The target is a bacterial anti-sigma factor antagonist, with the sequence: MMEHTLEFEERQEGTVTVLMLKGSLDAATAPNLKRHSDVLSNASKSQLVVDLGGLTLIDSSGVGALVGLGKRVRSANGDLRFARPNGQPAEIFKLLRLDRAFEVFDTLDDAVKKFSARG

The starting design is a helical minibinder of 93 residues: SSEIREAADAYFDGDIDMYEALVRLMRIYGMDPEEEGLTEEAFEAGEVPEGYEELLEKLEEEVSEEDDELIEVLLNIFRLDYRELEAERRRRQ

Predicted complex (target, then binder):
Amino acid sequence: MMEHTLEFEERQEGTVTVLMLKGSLDAATAPNLKRHSDVLSNASKSQLVVDLGGLTLIDSSGVGALVGLGKRVRSANGDLRFARPNGQPAEIFKLLRLDRAFEVFDTLDDAVKKFSARG
Amino acid sequence: SSEIREAADAYFDGDIDMYEALVRLMRIYGMDPEEEGLTEEAFEAGEVPEGYEELLEKLEEEVSEEDDELIEVLLNIFRLDYRELEAERRRRQ
């Protein structure tokens, strides 16, 4: 069986929560992301950036999990943005048109700053 | 339509899996899943239903008419999974 790992690191940049992903987000690890997102506080969901800089692989199950997280954040009157897709994940984001559903930034600084600038 | 959006929402929310999403979408478009070869056994075996491409065409029309970004993501997920199934079949041949 394919064994993939997904690691999370969460930090605060003012009022913005940054969830940094590392490794692979696929059918085997998407449940781990869902479990992590279920324990995010309401404050963390208010302004959330998912940093993809350490993500090396994503498949359709992983995309589904990210969209689900974004929907849950929006239901809590928050906003989710993505930062630093690269390699295969960047190609998947383009192919699946995730940039139409969510804001995607090339840098973490831009994703964080534009939360503050917009209020 | 609102029925299509509700199915997409249920899938992304994790309330239904991809098999059930396909079943719901086919029924909304007046396609009979069983006649198209979509059964849970066939889906788990990686078999592509006969009506899969027709379903994708109908979803593509929905995206064009409604400009719905979440339905577009769902459509592209289905396309990606179809591509992976085809690639896996070629490797086993």

The binding site is largely helical. One stretch of the target runs from Asp59, in a loop, through Ser60, Ser61, Val63, Gly64, Val67 and Gly68 to the basic residues Lys71, Arg72 and Arg74. Beside it lie the hydrophobic Ile92, Leu95, Leu96 and Leu98, followed by Arg100 and Ala101. The starting binder meets this surface mainly with its first and fifth helices. All structures and outcomes here are computed rather than measured, so every effect on binding is a prediction. Each variant is made from, and compared with, the best design so far, called the incumbent.

The first variant carries F12M. In the binder's first helix, Phe12 lies against the target's Gly64, Val67 and Lys71. The variant ranks far lower than the starting design, and the model cannot place it on the target with confidence. There are thus no new contacts to interpret, but a flat ring plausibly covers the shallow surface around a glycine better than a flexible methionine can.

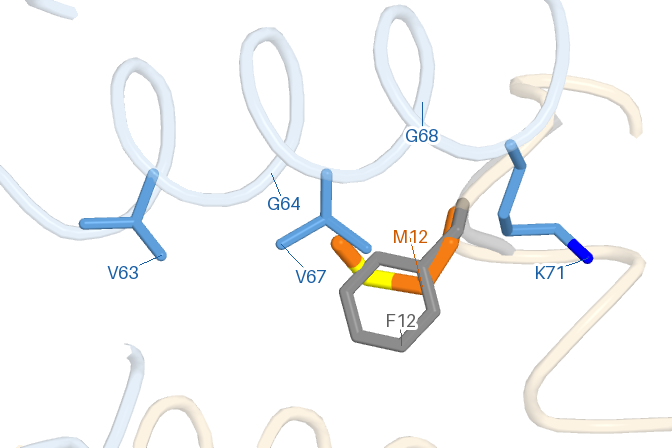
F12M, laid onto the earlier design's pose, with the old side chain gray, the new one orange, and target residues Val63, Gly64, Val67, Gly68 and Lys71 blue. Throughout, dashed lines are the polar contacts of just the one model drawn; only those that persist from model to model count as bonds in the text.

The next variant combines F12V with D67N, replacing the same ring and neutralizing a binder loop aspartate that pairs with the target's Arg100. By the model, it is much less likely to bind. No reliable binding mode emerges. Valine may be too short to stand in for phenylalanine, although its effect cannot be separated from that of the lost charge.

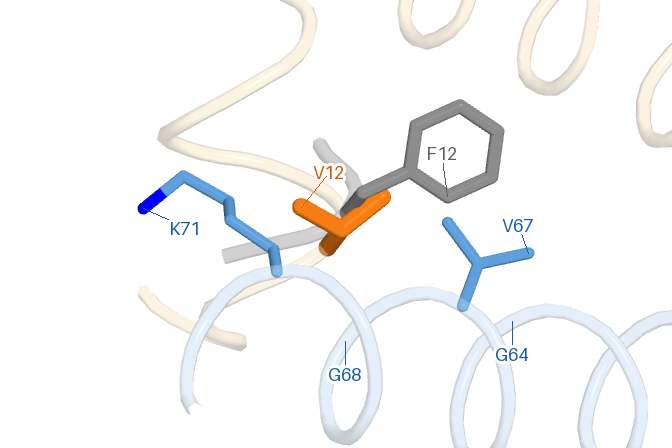
F12V beside the target's Gly64, Val67, Gly68 and Lys71.

F12V is then paired with L80Q, at a fifth-helix leucine that rests on the target's Leu96. Predicted affinity decreases sharply, and the binder's position is again uncertain. The pair probably weakens two hydrophobic contacts at once, shrinking one side chain and making the other polar, but the share due to each is unknown.

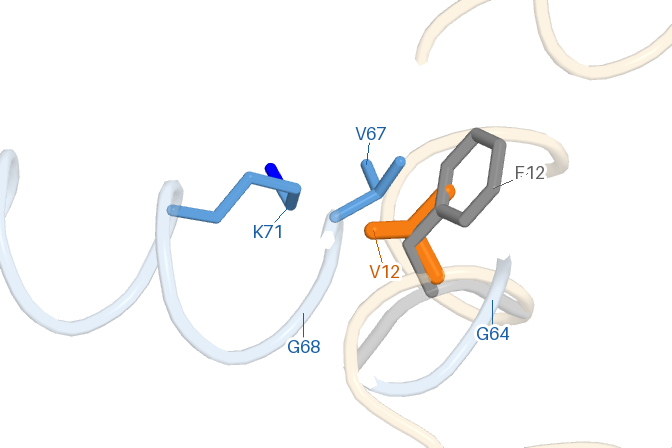
F12V, superimposed on the earlier design's pose, near the target's Gly64, Val67, Gly68 and Lys71.

E72W replaces a fifth-helix glutamate that forms salt bridges with the target's Arg97 and Arg100. The modelled interface deteriorates. Tryptophan lies against both arginines and the target's Leu96, but cannot balance their positive charge. The binder's Asn76 also loses its hydrogen bond to the Leu96 backbone, and its Val73 shifts from the target's Leu98 to Val67. Added bulk appears to be a poor exchange for charge pairing here.

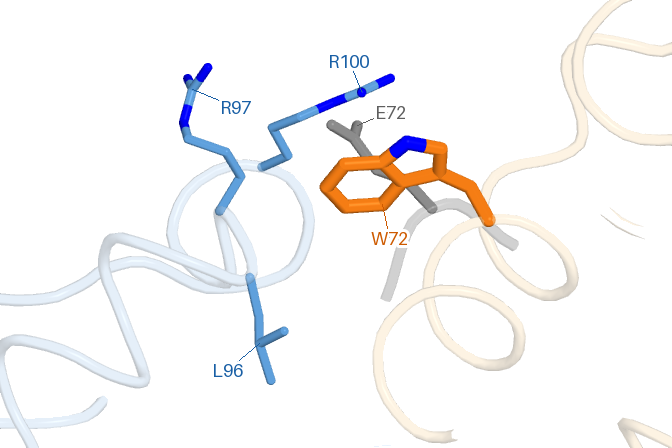
E72W with the target's Leu96, Arg97 and Arg100.

D13Y alters a first-helix aspartate that pairs with the target's Lys71. The mutation is predicted to be harmless but brings no clear gain, so the starting design remains the incumbent. Tyrosine lies along the target's Lys71 and Arg72, while the binder's Leu70 reaches the target's Phe102. Contact between the ring and the long basic side chains may compensate for the missing salt bridge.

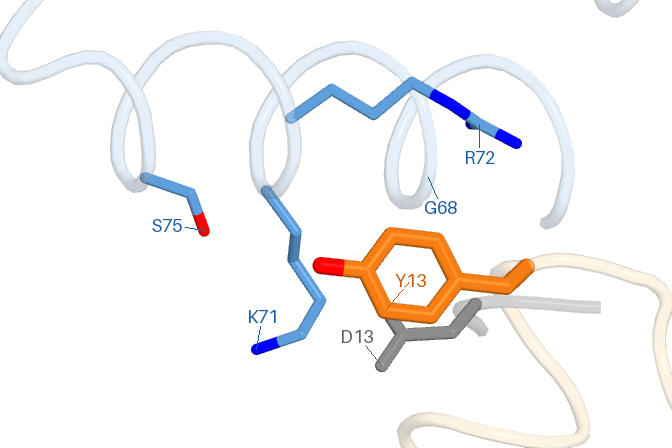
D13Y among the target's Gly68, Lys71, Arg72 and Ser75.

Another variant joins D9I to F12M. The binder's Asp9 both touches and forms a salt bridge with the target's Lys71, next to the patch covered by Phe12. This design ranks far lower. Ile9 still touches Lys71, without the charge pairing, and Met12 retains only the target's Val67. The fifth helix also loses packing against the target's Arg97 and Ser60. Since F12M alone already carries a large penalty, the result says little about D9I.

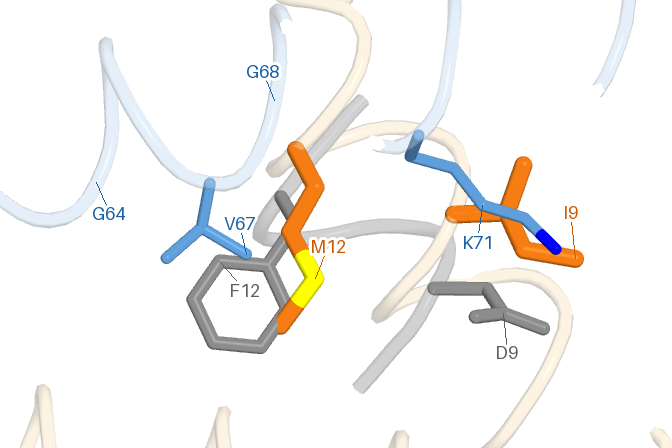
D9I and F12M facing the target's Gly64, Val67, Gly68 and Lys71.

R83Q changes a fifth-helix arginine that only grazes the target's Leu95. Predicted affinity is essentially unchanged, and the mutation is not retained. Glutamine makes no persistent contact with the target, which suggests that neither side chain contributes much at this peripheral position.

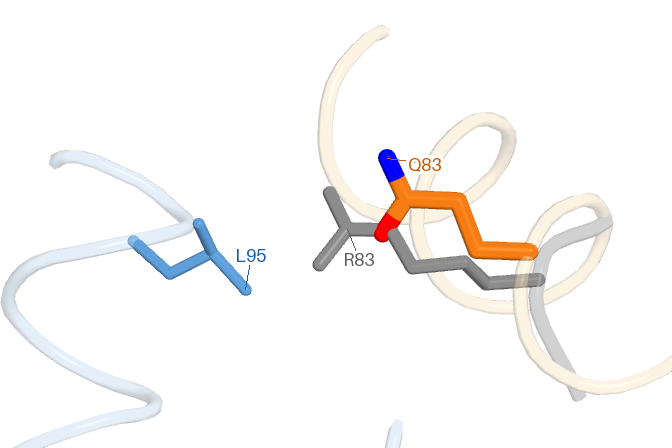
R83Q near the target's Leu95.

N76F replaces a binder asparagine that sits against the target's Leu96 and hydrogen-bonds to its backbone. The modelled interface deteriorates severely. The ring touches the target's Leu96 and Arg97, but the binder's Glu69, Glu72 and Ile77 lose their packing against the target's Arg100, Arg97 and Ser60, respectively. Phenylalanine cannot supply the hydrogen bond, and losses spread along the helix suggest that its bulk also disturbs how the helix is seated.

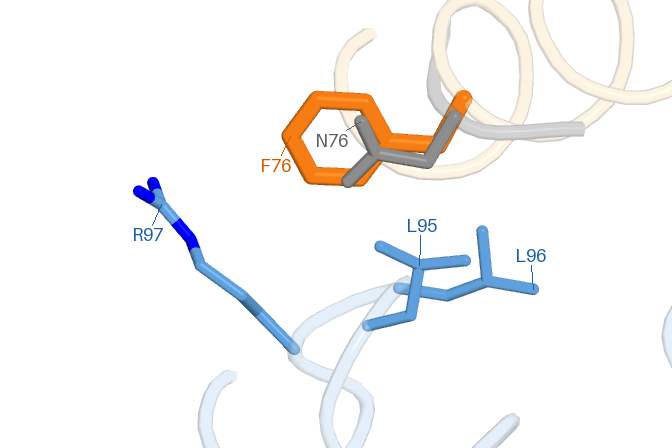
N76F alongside the target's Leu95, Leu96 and Arg97.

D81L removes a fifth-helix aspartate that hydrogen-bonds to the target's Ser60. The variant ranks higher and becomes the incumbent. Leucine itself only brushes Ser60, and the main changes lie in the first helix. There Tyr11 settles on the target's Gly64, while Phe12 trades the target's Gly64 and Lys71 for Gly68 and makes a hydrogen bond from its backbone to the target's Arg72. The binder's Glu69 also loses contact with the target's Arg100. Releasing the polar contact may let the binder settle differently, though the leucine's own contacts do not explain the gain.

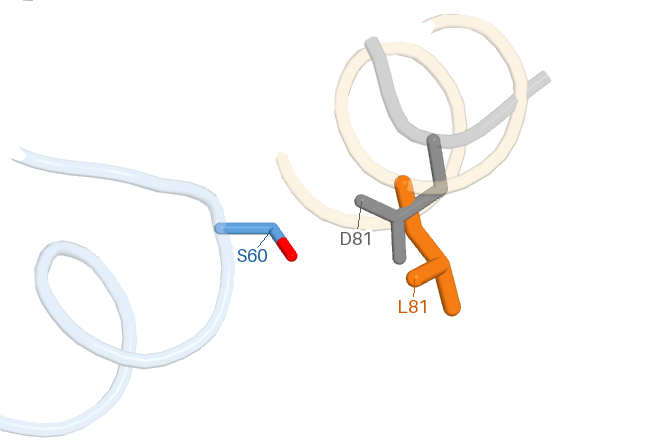
D81L next to the target's Ser60.

On this background, V73I enlarges a binder valine that now rests against the target's Val67. Predicted affinity increases, and the mutation is carried forward with D81L. Isoleucine keeps the same partner, while the binder's Met18 and Ile77 both gain contact with the target's Ser60. One extra carbon probably fills the space more snugly while preserving the branched, hydrophobic character of the position.

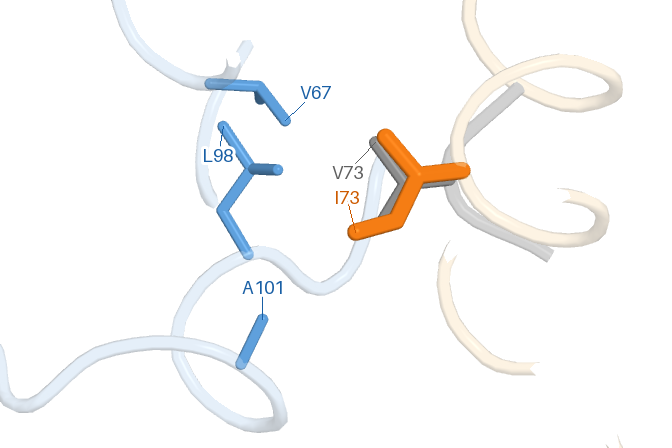
V73I with the target's Val67, Leu98 and Ala101.

L70W puts a large ring in place of a fifth-helix leucine that touches the target's Lys71. By the model, the variant is about as likely to bind as the incumbent, which stays in place. Tryptophan reaches the target's Val67 and Phe102 as well as Lys71. The binder's Phe12 regains Lys71, and its Glu69 exchanges contact with the target's Ala101 for a salt bridge to Arg74. There seems to be room here, but the extra contacts bring no net benefit.

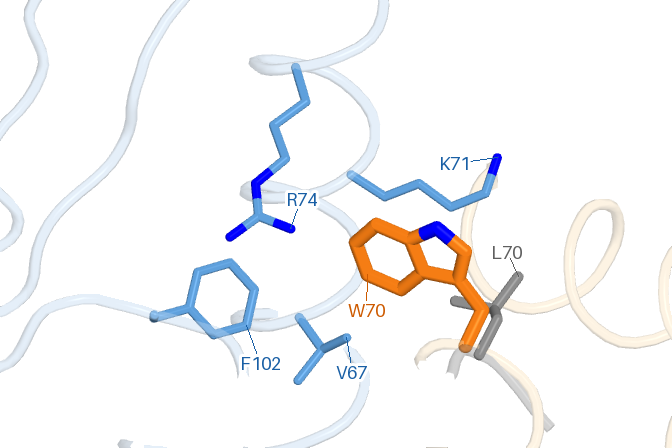
L70W among the target's Val67, Lys71, Arg74 and Phe102.

I77M alters a binder isoleucine that lies against the target's Ser60 and Val63. The mutation is predicted to be harmful. Methionine keeps Ser60 but loses Val63, and a new contact between the binder's Ile73 and the target's Leu98 does not make up the difference. A compact, branched side chain probably fits this spot better than a long, flexible one.

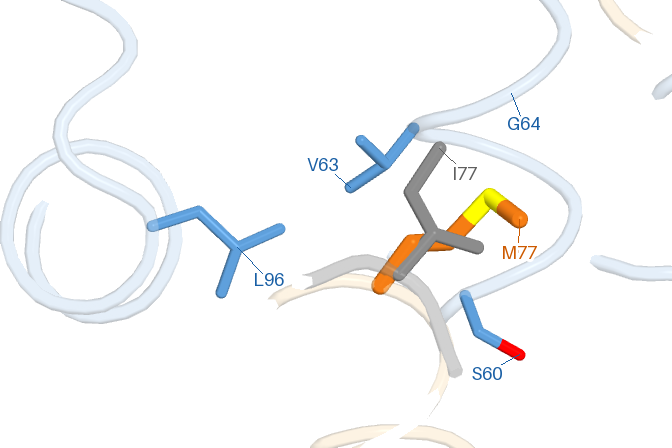
I77M beside the target's Ser60, Val63, Gly64 and Leu96.

M18Y changes a second-helix methionine in contact with the target's Ser60. The variant ranks lower. Tyrosine lies against the target's Ser60 and Ser61, hydrogen-bonding to both backbones and to the Ser60 side chain. However, the binder's Tyr11 leaves the target's Gly64, and its Ile77 leaves Ser60. The ring may displace useful packing, and its hydrogen bonds may do little more than replace those made with water.

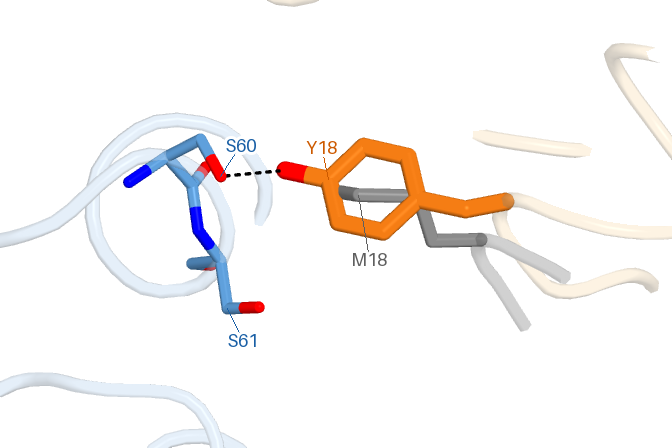
M18Y with the target's Ser60 and Ser61.

D9Q and Y11E are introduced together in the first helix, where Asp9 pairs with the target's Lys71 and Tyr11 covers the target's Gly64. Predicted affinity decreases. Gln9 touches and hydrogen-bonds to Lys71, while Glu11 engages the target's Lys34 through a salt bridge and its own backbone. The binder's Asp13 switches from Lys71 to the target's Arg72. Uncovering Gly64 and giving up the salt bridges to Lys71 are both plausible costs, and this variant cannot distinguish them.

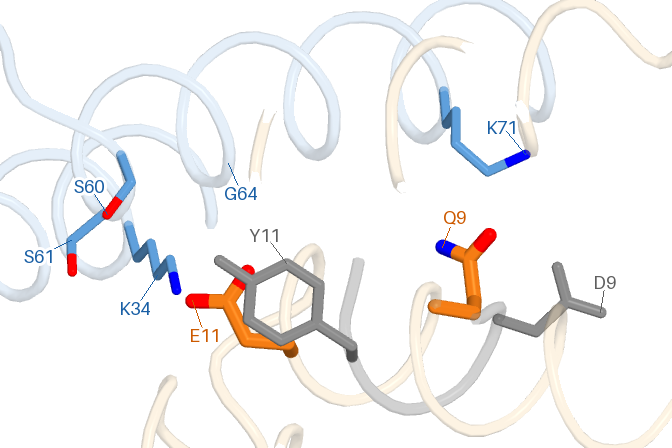
D9Q and Y11E with the target's Lys34, Ser60, Ser61, Gly64 and Lys71.

Y11F and M18L are likewise introduced together, at the binder residues that touch the target's Gly64 and Ser60, respectively. The modelled interface improves, and both mutations enter the incumbent. Phe11 stays on Gly64, and Leu18 contacts the target's Ser61 as well as Ser60. Leucine may fit the serines without the crowding suspected for tyrosine, and the ring at position 11 may pack more readily without a hydroxyl. Neither mutation is tested alone, so the gain belongs to the pair.

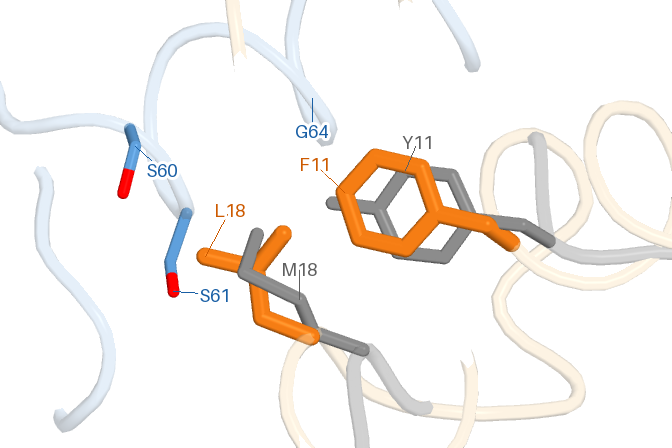
Y11F and M18L facing the target's Ser60, Ser61 and Gly64.

E84D shortens a fifth-helix glutamate that touches the target's Asp59 and Ser60. It lies close to the like charge of Asp59 and hydrogen-bonds to both the backbone and the side chain of Ser60. By the model, the variant is far less likely to bind. Aspartate scarcely reaches Ser60, the hydrogen bonds disappear, and the binder's Leu18 loses the target's Ser61. Because the charge is unchanged, reach is the likely requirement at this position.

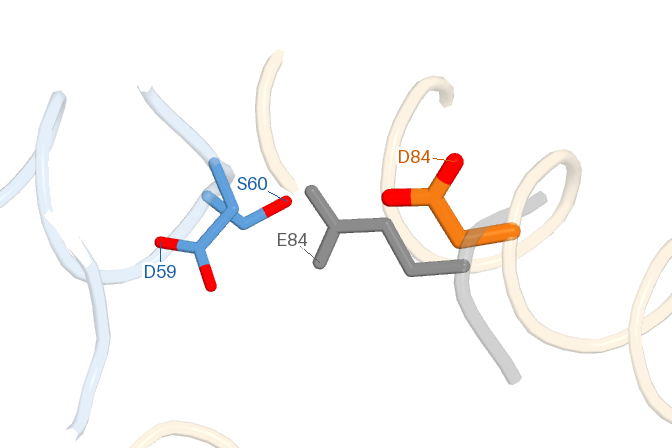
E84D near the target's Asp59 and Ser60.

D13V replaces the first-helix aspartate that, like the binder's Asp9, forms a salt bridge with the target's Lys71. The mutation is predicted to be harmful. Valine makes only glancing contact with the target's Lys34 and Arg72, and the binder's Phe12 gains Lys71 but loses its backbone hydrogen bond to Arg72. Tyrosine is tolerated here in the starting design, so the likely problem is that valine removes the charge while offering little packing in return.

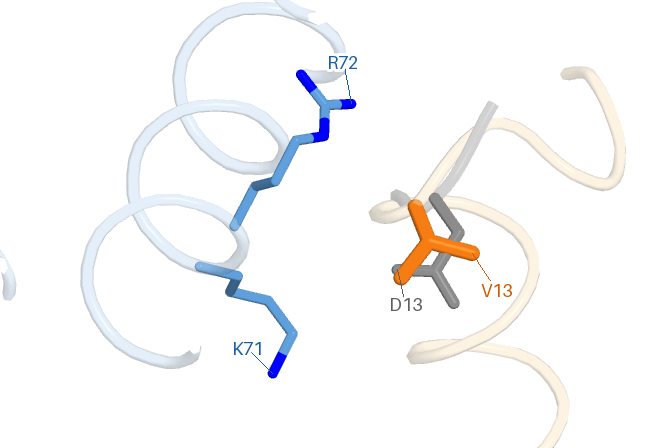
D13V beside the target's Lys71 and Arg72.

The best design overall carries Y11F, M18L, V73I and D81L. It ranks far higher than the starting design, and its interface is predicted with confidence. Its sequence is: SSEIREAADAFFDGDIDLYEALVRLMRIYGMDPEEEGLTEEAFEAGEVPEGYEELLEKLEEEVSEEDDELIEILLNIFRLLYRELEAERRRRQ

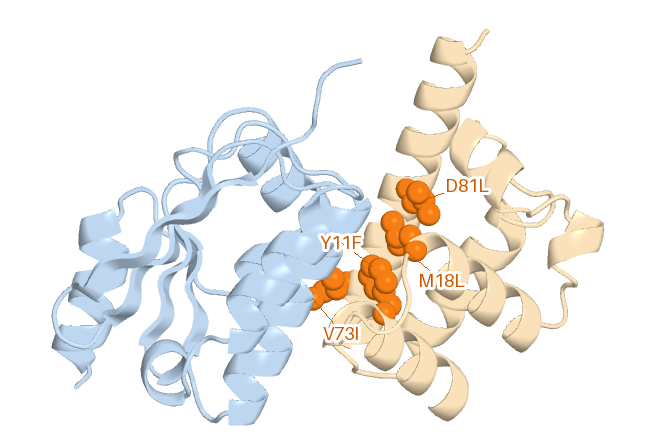
The final complex, with the target pale blue, the binder pale orange, and the side chains changed by Y11F, M18L, V73I and D81L as orange spheres.

Taken together, the predictions favor a binder that covers the target's Gly64 and Val67 with aromatic rings from positions 11 and 12. Every variant lacking the binder's Phe12 ranks far lower. Medium-sized, branched hydrophobic side chains suit the neighboring surface, with binder Ile73 on target Val67, Ile77 on Ser60 and Val63, and Leu18 on the two serines. The binder's Leu80, never changed alone, lies against the target's Ser60, Ile92 and Leu96, and leucine is preferred to aspartate at binder position 81.

Around this core, the predictions favor acidic side chains of the appropriate length. The binder's Glu84 reaches the target's Ser60, its Glu72 pairs with the target's Arg100, and its Asp9 and Asp13 pair with the target's Lys71. Binder positions 70 and 83 each tolerate the one replacement tried. The changes to avoid in the binder are shortening Glu84, placing methionine at 77 or valine at 13, and introducing bulky rings at 18, 72 or 76, where new local contacts come with losses elsewhere in the modelled interface.